Designing an antibody against a Corynebacterium DUF4276 family protein

The antibody Fv covers a patch of helices and loops on its target, a DUF4276 family protein from Corynebacterium. This surface mixes hydrophobic side chains, charged groups and exposed backbone.

Target sequence: MAEPYIYAQLLREGSSDDGLRSILEATLLSVGCDLNSRVEIAPYPSGDKTVLGGLNNLLKQVQPHVVFVHRDADNAGADDRLKEIQEAANQASIDTATDAPVIPVIPVKETEAWILWALHHPEFRSTIPGMDSPDLVPYKTIEHCSAKERLFEIHSKWAEDRGGKRNRRDRFERDRSTWLQNITNVSYLKGCPSFEELYRRCEDLIRTL

Starting design: VH: EVQLVESGGGLVQPKGSLKLSCAASGFTFSNYQMNWVRQAPGKGLEWVARIRIDYNDYVTYYADSVKDRFTISRDDSQSMLYLQMNNLKTEDTAMYYCVRQVSFYWGQGTSVTVSS VL: DIQMTQSPASLSASVGETVTITCRASGNIKNFLAWFQQKQGKSPQLLVYNAKFLVDGVPSRFSGSGSGTQYSLKINSLQPEDFGSYYCQHASSDRSTFGGGTKLEIK

Predicted complex (target, then binder):
């Protein structure tokens, strides 16, 4: 059958980041794509975890309409990650003889920042049973702190209130992945600078497709 | 299943006003840009107006033929789209469709007739 | 603003024939073009998006082509259910523009 959707692929840092597909799909729809988008997870090849390695592996197998490449800004900063992704995209285009658009996805300083931002919204909190009154991180702090550690603290209190005894990293990563998946509305991230850059890149892409 | 149901059409005199509604269901309304498109009897399709989402501060766009006379609005809590039509002219006579995004889902339409 | 010129305005053809409908844009629209079918008394239905991709469930006898400013919808092996009006559409972030339409009549 014909393909009724924009096919997108997500090349992400780790499996706990798979939930980014939800906000990416919402973003593509909100920038004016004609049809619902579908974002699938792209695997990295065995033995080459570089962005270039991931892109080359993907583009030899499939011809997506767009590839999202996720890298947390971390200490390197958003500009360095952007340059890294762009250089890899340019080289992958040469290596594969394929010119699929690449959109950087660079949460500042890390993906948890977007969850911390979304937690300000009661509608998002309602998707997490028992998350009625978290210790919110102020908006102006979110992109300047250790978002993972701040979210871990929120998770620990939430888990204890629900009768959890051991706040382990594997439980945090599982619940974090679920919470990330629940970011299904771009309004939850309105005003977040690193997300606004992603949104702008998606707008620019749609104008050039 | 996605449904868009228009209402509020009818017969109105020139220079009159009318407000159209579109009730949306089967999807998360607040995530989608919405449009009105019209079709005069025996004529082609004409885009009328667009409203974007909360993320875009609900920015609106209008065809030149209706600018300053028509106002598109939405209520995300009620999943409703509206078109306020003022200073109506006979050339506004048409079937009016509620359209999700640019083109994929269309309502059944509501008929507006502007005549003396 | 982009203007869309669609031709022909009307077309008669027999079952089994192949027909082509054309849209010309006043500027490069980079494949942001859709094709719609409208049967009498019904809402328009999307057939083709992004110039070339068929909506799921649309018969493979329909195909879209073109680039830049010139786009076409082709219907191979015309069937009785294909009669009706056809429209092309371009949309930007700000505006949408429809072609004038083509009425396809089956003889």
């Amino acid at each position: 059958m014909a393909e009724p959707y924009i096919y997108a692929q997500l090349l992400r840092e780790g499996s706990s980041d798979d939930g980014l597909r939800s906000i990416l799909e919402a973003t593509l729809l909100s920038v004016g794509c004609d049809l619902n988008s579908r974002v699938e997870i792209a695997p990295y090849p065995s033995g080459d975890k570089t962005v270039l390695g991931g892109l080359n592996n993907l583009l030899k197998q499939v011809q997506p309409h767009v590839v999202f490449v996720h890298r947390d800004a971390d200490n390197a900063g958003a500009d360095d990650r952007l340059k890294e992704i762009q250089e890899a995209a340019n080289q992958a285009s040469i290596d594969t003889a394929t010119d699929a658009p690449v959109i950087p996805v660079i949460p500042v300083k890390e993906t948890e920042a977007w969850i911390l931002w979304a937690l300000h919204h009661p509608e998002f909190r309602s998707t997490i049973p028992g998350m009625d009154s978290p210790d919110l991180v102020p908006y102006k702090t979110i992109e300047h702190c250790s978002a993972k550690e701040r979210l871990f603290e929120i998770h620990s209190k939430w888990a204890e209130d629900r009768g959890g005894k051991r706040n382990r990293r594997d439980r945090f990563e599982r619940d974090r992945s679920t919470w990330l998946q629940n970011i299904t509305n771009v309004s939850y991230l309105k005003g977040c600078p690193s997300f606004e850059e992603l949104y702008r890149r998606c707008e620019d892409l749609i104008r050039t497709l | 299943e996605v449904q868009l149901v228009e209402s509020g059409g009818g017969l109105v005199q020139p220079k009159g006003s009318l407000k159209l509604s579109c009730a949306a269901s089967g999807f998360t309304f607040s995530n989608y840009q919405m449009n009105w498109v019209r079709q005069a009897p025996g004529k082609g399709l004409e885009w009328v107006a667009r409203i974007r989402i909360d993320y875009n501060d609900y920015v609106t766009y209008y065809a030149d033929s209706v600018k300053d006379r028509f106002t598109i609005s939405r209520d995300d809590s009620q999943s409703m789209l509206y078109l306020q039509m003022n200073n109506l002219k006979t050339e506004d006579t048409a079937m009016y469709y509620c359209v999700r995004q640019v083109s994929f889902y269309w309502g059944q339409g509501t008929s507006v007739t502007v005549s003396s | 603003d982009i203007q869309m010129t669609q031709s022909p305005a009307s077309l008669s053809a027999s079952v089994g024939e192949t027909v082509t409908i054309t849209c010309r844009a006043s500027g490069n629209i980079k494949n942001f073009l859709a094709w719609f079918q409208q049967k009498q008394g019904k809402s328009p239905q999307l057939l083709v998006y992004n110039a070339k991709f068929l909506v799921d469930g649309v018969p493979s006898r329909f195909s879209g082509s073109g680039s830049g400013t010139q786009y076409s919808l082709k219907i191979n092996s015309l069937q009785p259910e294909d009669f009706g009006s056809y429209y092309c559409q371009h949309a930007s972030s700000d505006r949408s523009t429809f072609g004038g339409g083509t009425k396809l009549e089956i003889k």

All structures and binding effects described here are predicted by computation, not measured in a laboratory. Binder residues are marked heavy or light, and all others belong to the target. Numbering runs sequentially along each chain. Each design is built on, and compared with, the best design so far.

What happens when heavy serine 103 changes to valine and heavy phenylalanine 104 to proline?

Prediction: The pair is computed to be harmless, with no clear gain, and is not kept. In CDR-H3, heavy Val103 rests against Asn36, whereas serine only grazed Asp34. Proline gives up phenylalanine's contact with Leu35, and hydrogen bonds to the backbone of Ser30 and Cys33 disappear, while heavy Val102 reaches Gly32. Gains and losses may cancel.

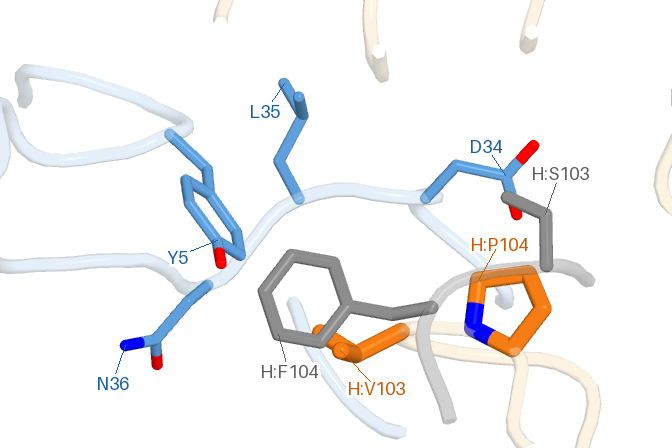
Heavy serine 103 to valine and phenylalanine 104 to proline near Asp34, Leu35 and Asn36, with old side chains gray, new ones orange and target residues blue. The close-ups each come from a single predicted structure, whose polar contacts are dashed; a bond that most other predictions lack is treated as absent in the text.

How does changing heavy serine 30 to glutamine affect binding?

Prediction: The design is a poorer predicted binder and is dropped. This CDR-H1 serine hydrogen-bonds to Asn185. Glutamine may be too long to do the same, though its placement is uncertain.

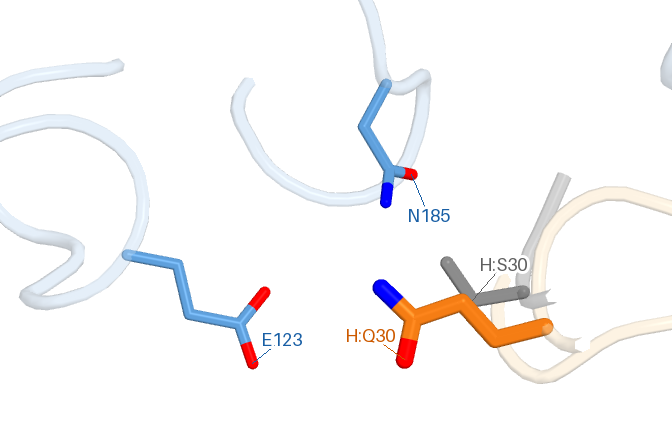
Heavy serine 30 to glutamine, with Glu123 and Asn185.

What about heavy glutamine 101 to leucine, with light leucine 54 to glycine?

Prediction: The pair underperforms in silico and is set aside. Heavy Gln101 hydrogen-bonds to the backbone of Leu29 and Cys33, which a leucine side chain cannot do. Light Leu54 has no lasting target contact, but glycine could loosen CDR-L2. No reliable bound structure emerges to check either idea.

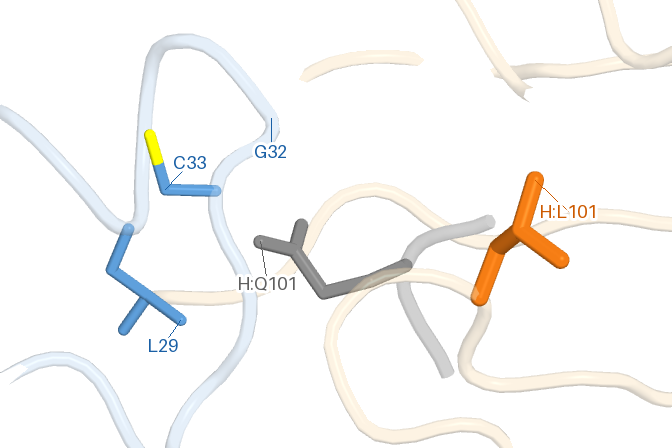
Heavy glutamine 101 to leucine, beside Leu29, Gly32 and Cys33.

What follows from changing heavy tyrosine 55 to proline and light serine 93 to histidine?

Prediction: These edits are predicted to be very harmful, so the starting design stands. In CDR-H2, heavy Tyr55 nestles among Val186, Lys190, Phe195 and Tyr199, while light Ser93 in CDR-L3 only brushes Arg207. Losing the aromatic ring is a plausible cause, but the variant cannot be placed with confidence.

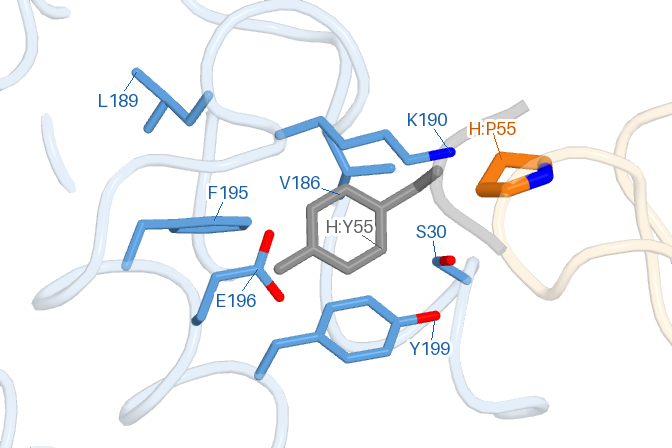
Heavy tyrosine 55 to proline, among Val186, Lys190, Phe195 and Tyr199.

How does light asparagine 50 to phenylalanine fare?

Prediction: The edit is predicted to boost binding, giving a new best design so far. Asparagine at this CDR-L2 position scarcely reaches Ile6, whereas phenylalanine lies against His65. Its flat ring probably offers the histidine a broader packing surface.

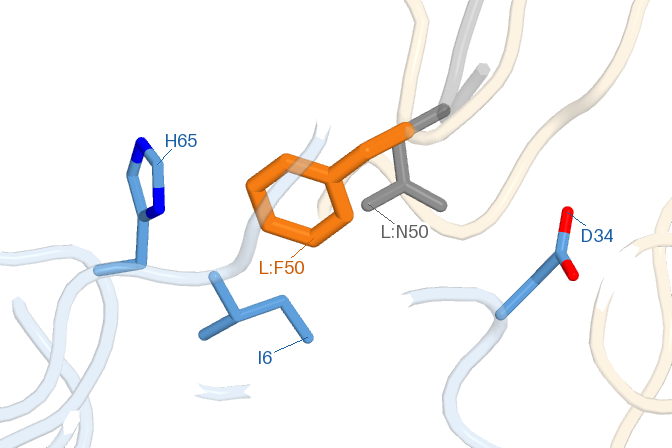
Light asparagine 50 to phenylalanine, with Ile6, Asp34 and His65.

What if light phenylalanine 50 goes to tyrosine and light serine 92 to threonine?

Prediction: The pair is neutral in silico, and light Phe50 stays. Tyrosine also meets His65, suggesting that either ring serves. Threonine makes less contact with Arg207 than serine did. Elsewhere, the backbone of heavy Phe104 gains a hydrogen bond to Asp34 as heavy Gln33 loses its bond to Ser30.

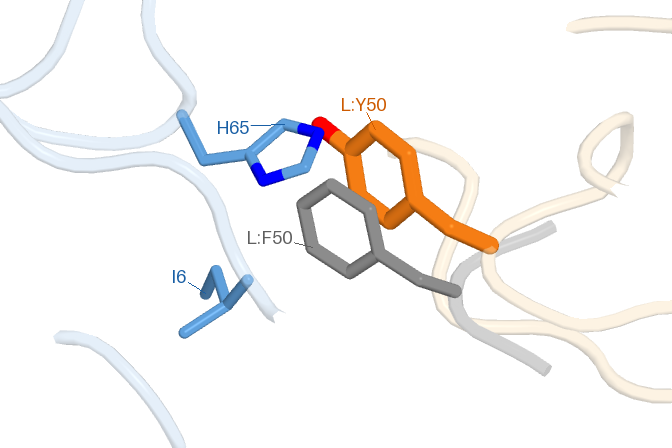
Light phenylalanine 50 to tyrosine, beside Ile6 and His65.

What comes of heavy asparagine 31 to lysine, with light serine 93 to threonine?

Prediction: The design is a better predicted binder, and both edits are carried forward. Heavy Asn31 has no stable contact by this stage, and lysine just skims Leu29, Thr184 and Asn185. Light Thr93 trades serine's hydrogen bond to Arg207 for glancing contacts with Val31, Glu203, Ile206 and Arg207. Such faint contacts do not explain the gain.

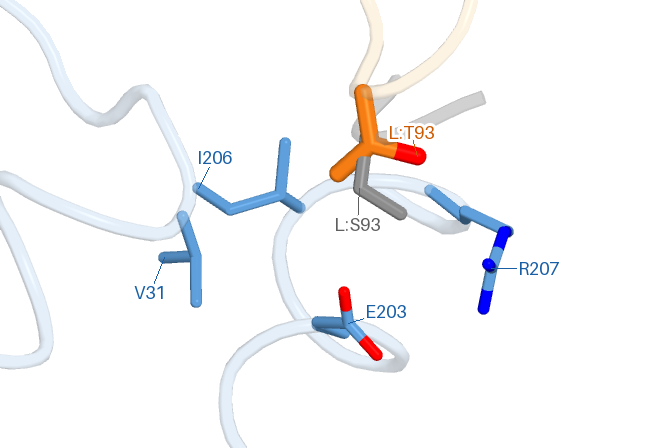
Light serine 93 to threonine, near Val31, Glu203, Ile206 and Arg207.

How do heavy asparagine 56 to lysine and light serine 92 to glycine perform?

Prediction: They are computed to be strongly unfavorable and are discarded. Heavy Asn56 in CDR-H2 hydrogen-bonds to Tyr199, while light Ser92 lies just within reach of Ile206. Lysine may fit poorly in place of the short amide, and glycine may slacken CDR-L3, but the new binding geometry is unresolved.

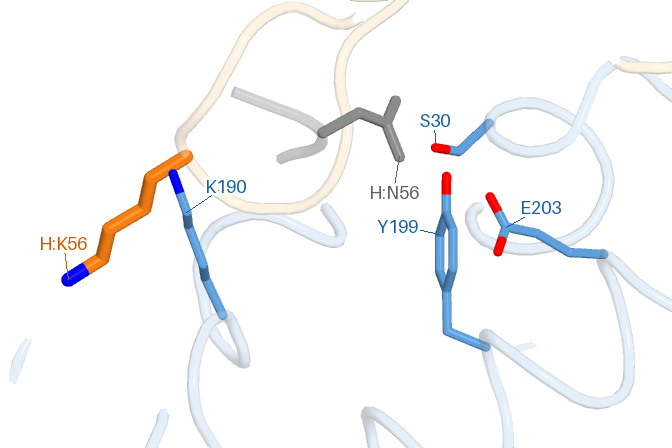
Heavy asparagine 56 to lysine, laid onto the earlier design's pose near Lys190, Tyr199 and Glu203.

What is the effect of heavy aspartate 54 to tryptophan with heavy tyrosine 55 to valine?

Prediction: The design is a far poorer predicted binder and is not kept. Heavy Asp54 hydrogen-bonds to Lys190 through its own backbone. Tryptophan adds bulk and removes a negative charge near that lysine, while valine lacks tyrosine's reach toward Phe195. Either could matter, and the modelled complex is too uncertain to say.

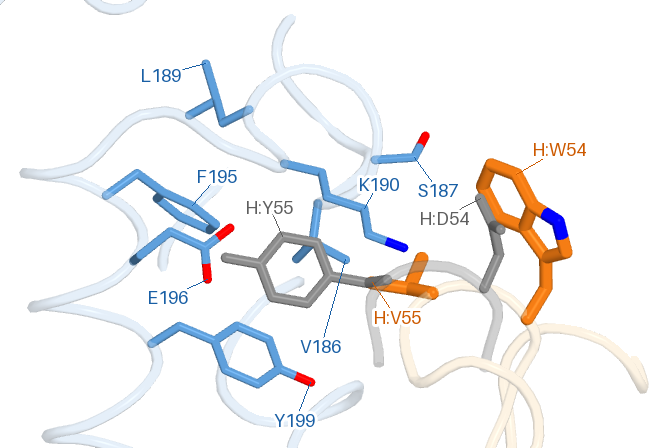
Heavy aspartate 54 to tryptophan and tyrosine 55 to valine, with Val186, Lys190, Phe195 and Tyr199.

What about light phenylalanine 53 to isoleucine and light threonine 93 to asparagine?

Prediction: The edits are predicted to be harmless but offer no advantage, so neither is adopted. Isoleucine preserves the CDR-L2 contact with His65. Light Asn93 settles against Glu203 and hydrogen-bonds to its backbone, and heavy Arg100 gains a salt bridge with Glu3. These polar contacts may only repay the cost of displacing water.

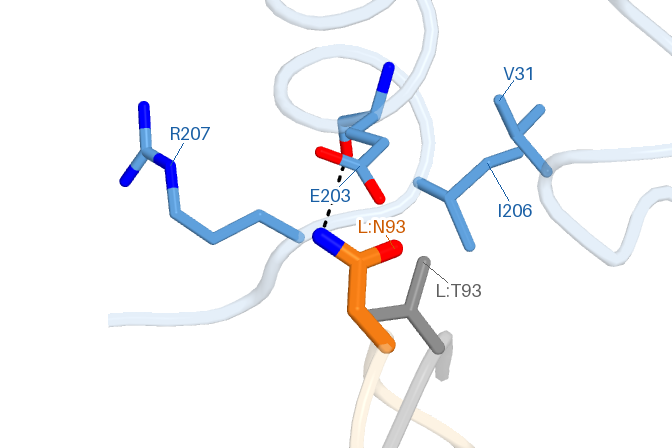
Light threonine 93 to asparagine, near Val31, Glu203, Ile206 and Arg207.

What happens with heavy asparagine 56 to proline and light phenylalanine 53 to glycine?

Prediction: The pair is predicted to diminish binding sharply and is dropped. It removes both the amide that bonds to Tyr199 and the ring that touches His65, leaving no dependable pose. Together with the earlier lysine design, this suggests that heavy Asn56 matters, though neither design isolates it.

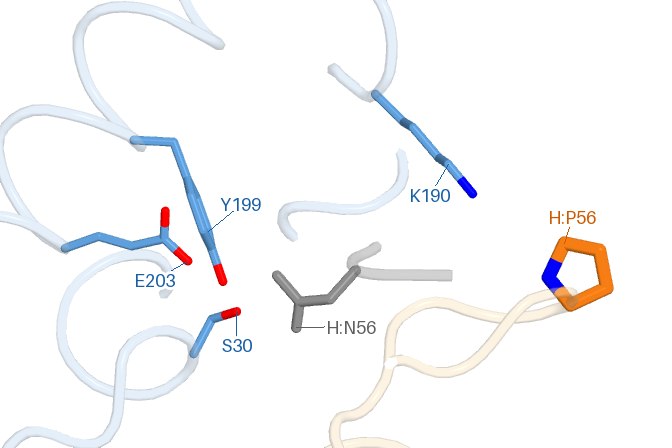
Heavy asparagine 56 to proline, laid onto the earlier design's pose near Lys190, Tyr199 and Glu203.

How does light serine 92 to histidine compare?

Prediction: Computed binding is about the same, and serine stays. Histidine leans on Arg207, whereas serine only grazed Ile206, and packing is added elsewhere at Leu29, Val31 and Leu35. The contacts alone do not explain why no gain follows.

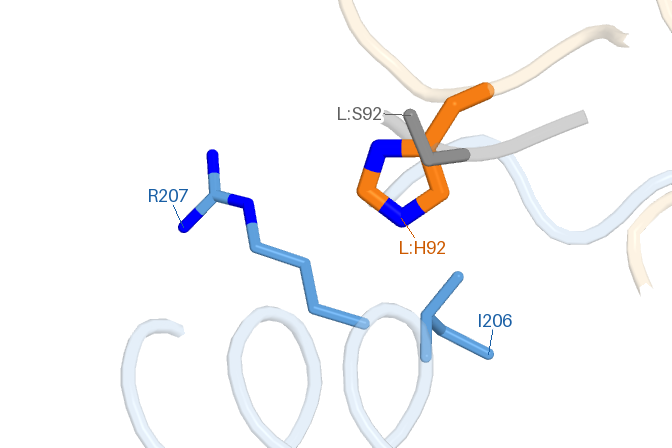
Light serine 92 to histidine, beside Ile206 and Arg207.

What does heavy tyrosine 55 to leucine do?

Prediction: It underperforms badly in silico, so tyrosine stays. Leucine still touches Val186, Lys190 and Tyr199 but misses Phe195, and a new contact between heavy Ile53 and Ser30 does not compensate. Hydrophobicity alone appears insufficient here without the ring's length and flat shape.

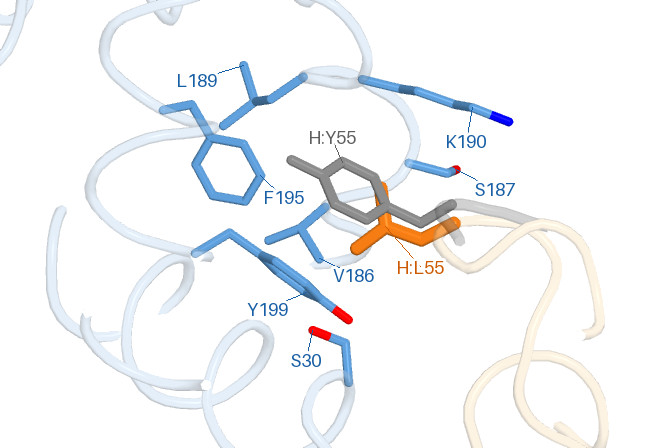
Heavy tyrosine 55 to leucine, among Val186, Lys190, Phe195 and Tyr199.

What does heavy tyrosine 55 to glutamine do?

Prediction: This edit is computed to be highly unfavorable and is discarded. The variant finds no well-defined position on the target. A flexible, polar amide is probably a poor substitute for a ring against Val186, Phe195 and Tyr199, consistent with the proline, valine and leucine designs.

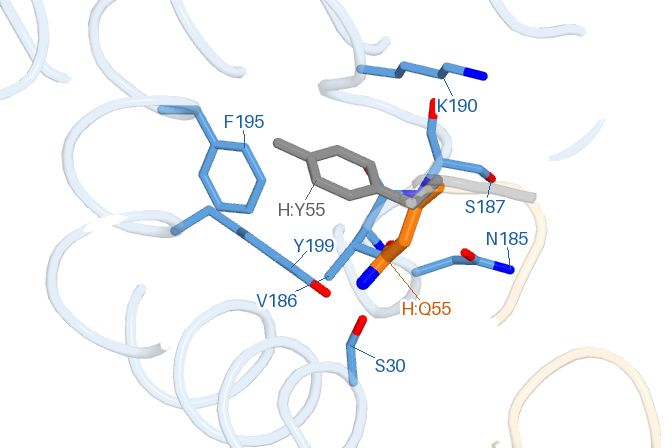
Heavy tyrosine 55 to glutamine, laid onto the earlier design's pose among Val186, Lys190, Phe195 and Tyr199.

What if heavy serine 103 goes to lysine and light asparagine 31 to arginine?

Prediction: The pair is predicted to be very helpful, and both edits are kept. Neither original residue holds a steady contact. Light Arg31 in CDR-L1 now lies against His65, while heavy Lys103 only brushes Ser37. The binder also shifts: heavy Lys31 hydrogen-bonds to the Thr184 backbone and meets Asn185, heavy Val102 reaches Leu29, and light Lys30 leaves Leu209. The longer side chains may encourage a better overall fit, but neither can be credited alone.

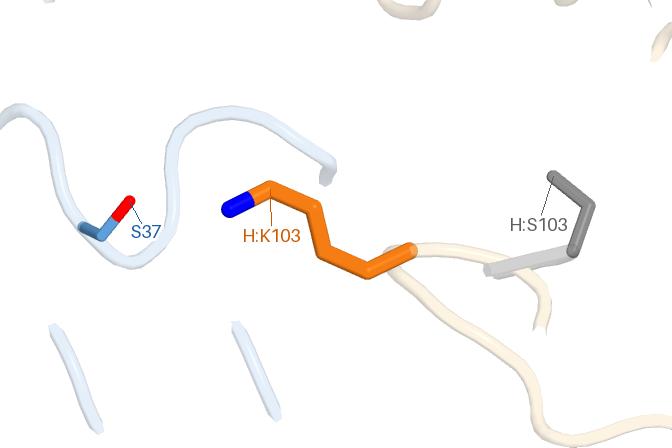
Heavy serine 103 to lysine near Ser37, with the old binder laid onto the new pose.

How does heavy valine 102 to glutamine fare?

Prediction: The design is a much poorer predicted binder, and valine stays. This CDR-H3 valine sits against Leu29 and Gly32. Glutamine keeps Leu29 and hydrogen-bonds to Asn36 and the Leu35 backbone, but loses Gly32. Despite added packing at Asp34 and Leu35, light Phe32 loses Cys33 and Leu205, light Lys30 loses its bond to the Leu205 backbone, and light Asp56 approaches the similarly charged Glu3. The local hydrogen bonds seem to come at the expense of the wider fit.

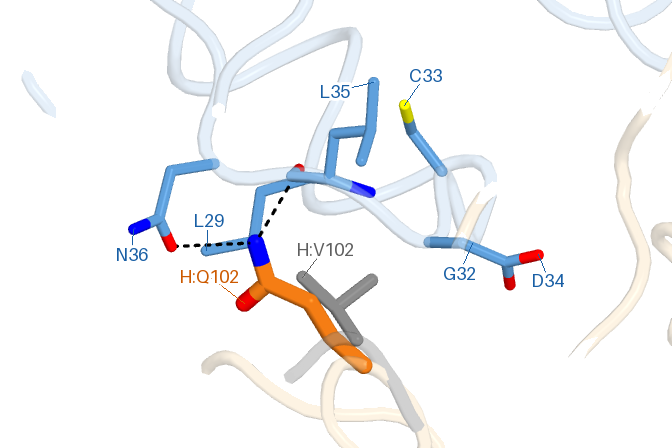
Heavy valine 102 to glutamine, with Leu29, Gly32, Leu35 and Asn36.

The best design overall carries heavy Lys31 and Lys103 with light Arg31, Phe50 and Thr93. It is a far better predicted binder than the start, with a confidently modelled interface.

Final design: VH: EVQLVESGGGLVQPKGSLKLSCAASGFTFSKYQMNWVRQAPGKGLEWVARIRIDYNDYVTYYADSVKDRFTISRDDSQSMLYLQMNNLKTEDTAMYYCVRQVKFYWGQGTSVTVSS VL: DIQMTQSPASLSASVGETVTITCRASGNIKRFLAWFQQKQGKSPQLLVYFAKFLVDGVPSRFSGSGSGTQYSLKINSLQPEDFGSYYCQHASTDRSTFGGGTKLEIK

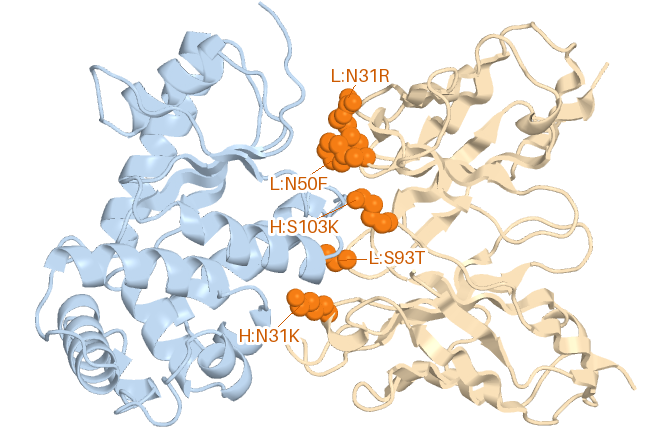
The whole final complex, with the target pale blue, the binder pale orange and side chains that differ from the start as orange spheres.

For this target, the predictions favor an aromatic ring at heavy 55, with tyrosine spanning Val186, Lys190, Phe195 and Tyr199. Polar partners surround it: heavy Asn56 for Tyr199, heavy Arg52 for Glu203, and heavy Asp54 and Asp57 for Lys190. They also favor compact side chains at heavy 30 and 102, serine and valine respectively, and an aromatic residue at light 50 against His65. Heavy Lys103 with light Arg31, and heavy Lys31 with light Thr93, are supported only as pairs. The predictions argue against nonaromatic replacements at heavy 55, against glutamine at heavy 30 or 102 and, less certainly, against giving up the amides at heavy 56 and 101.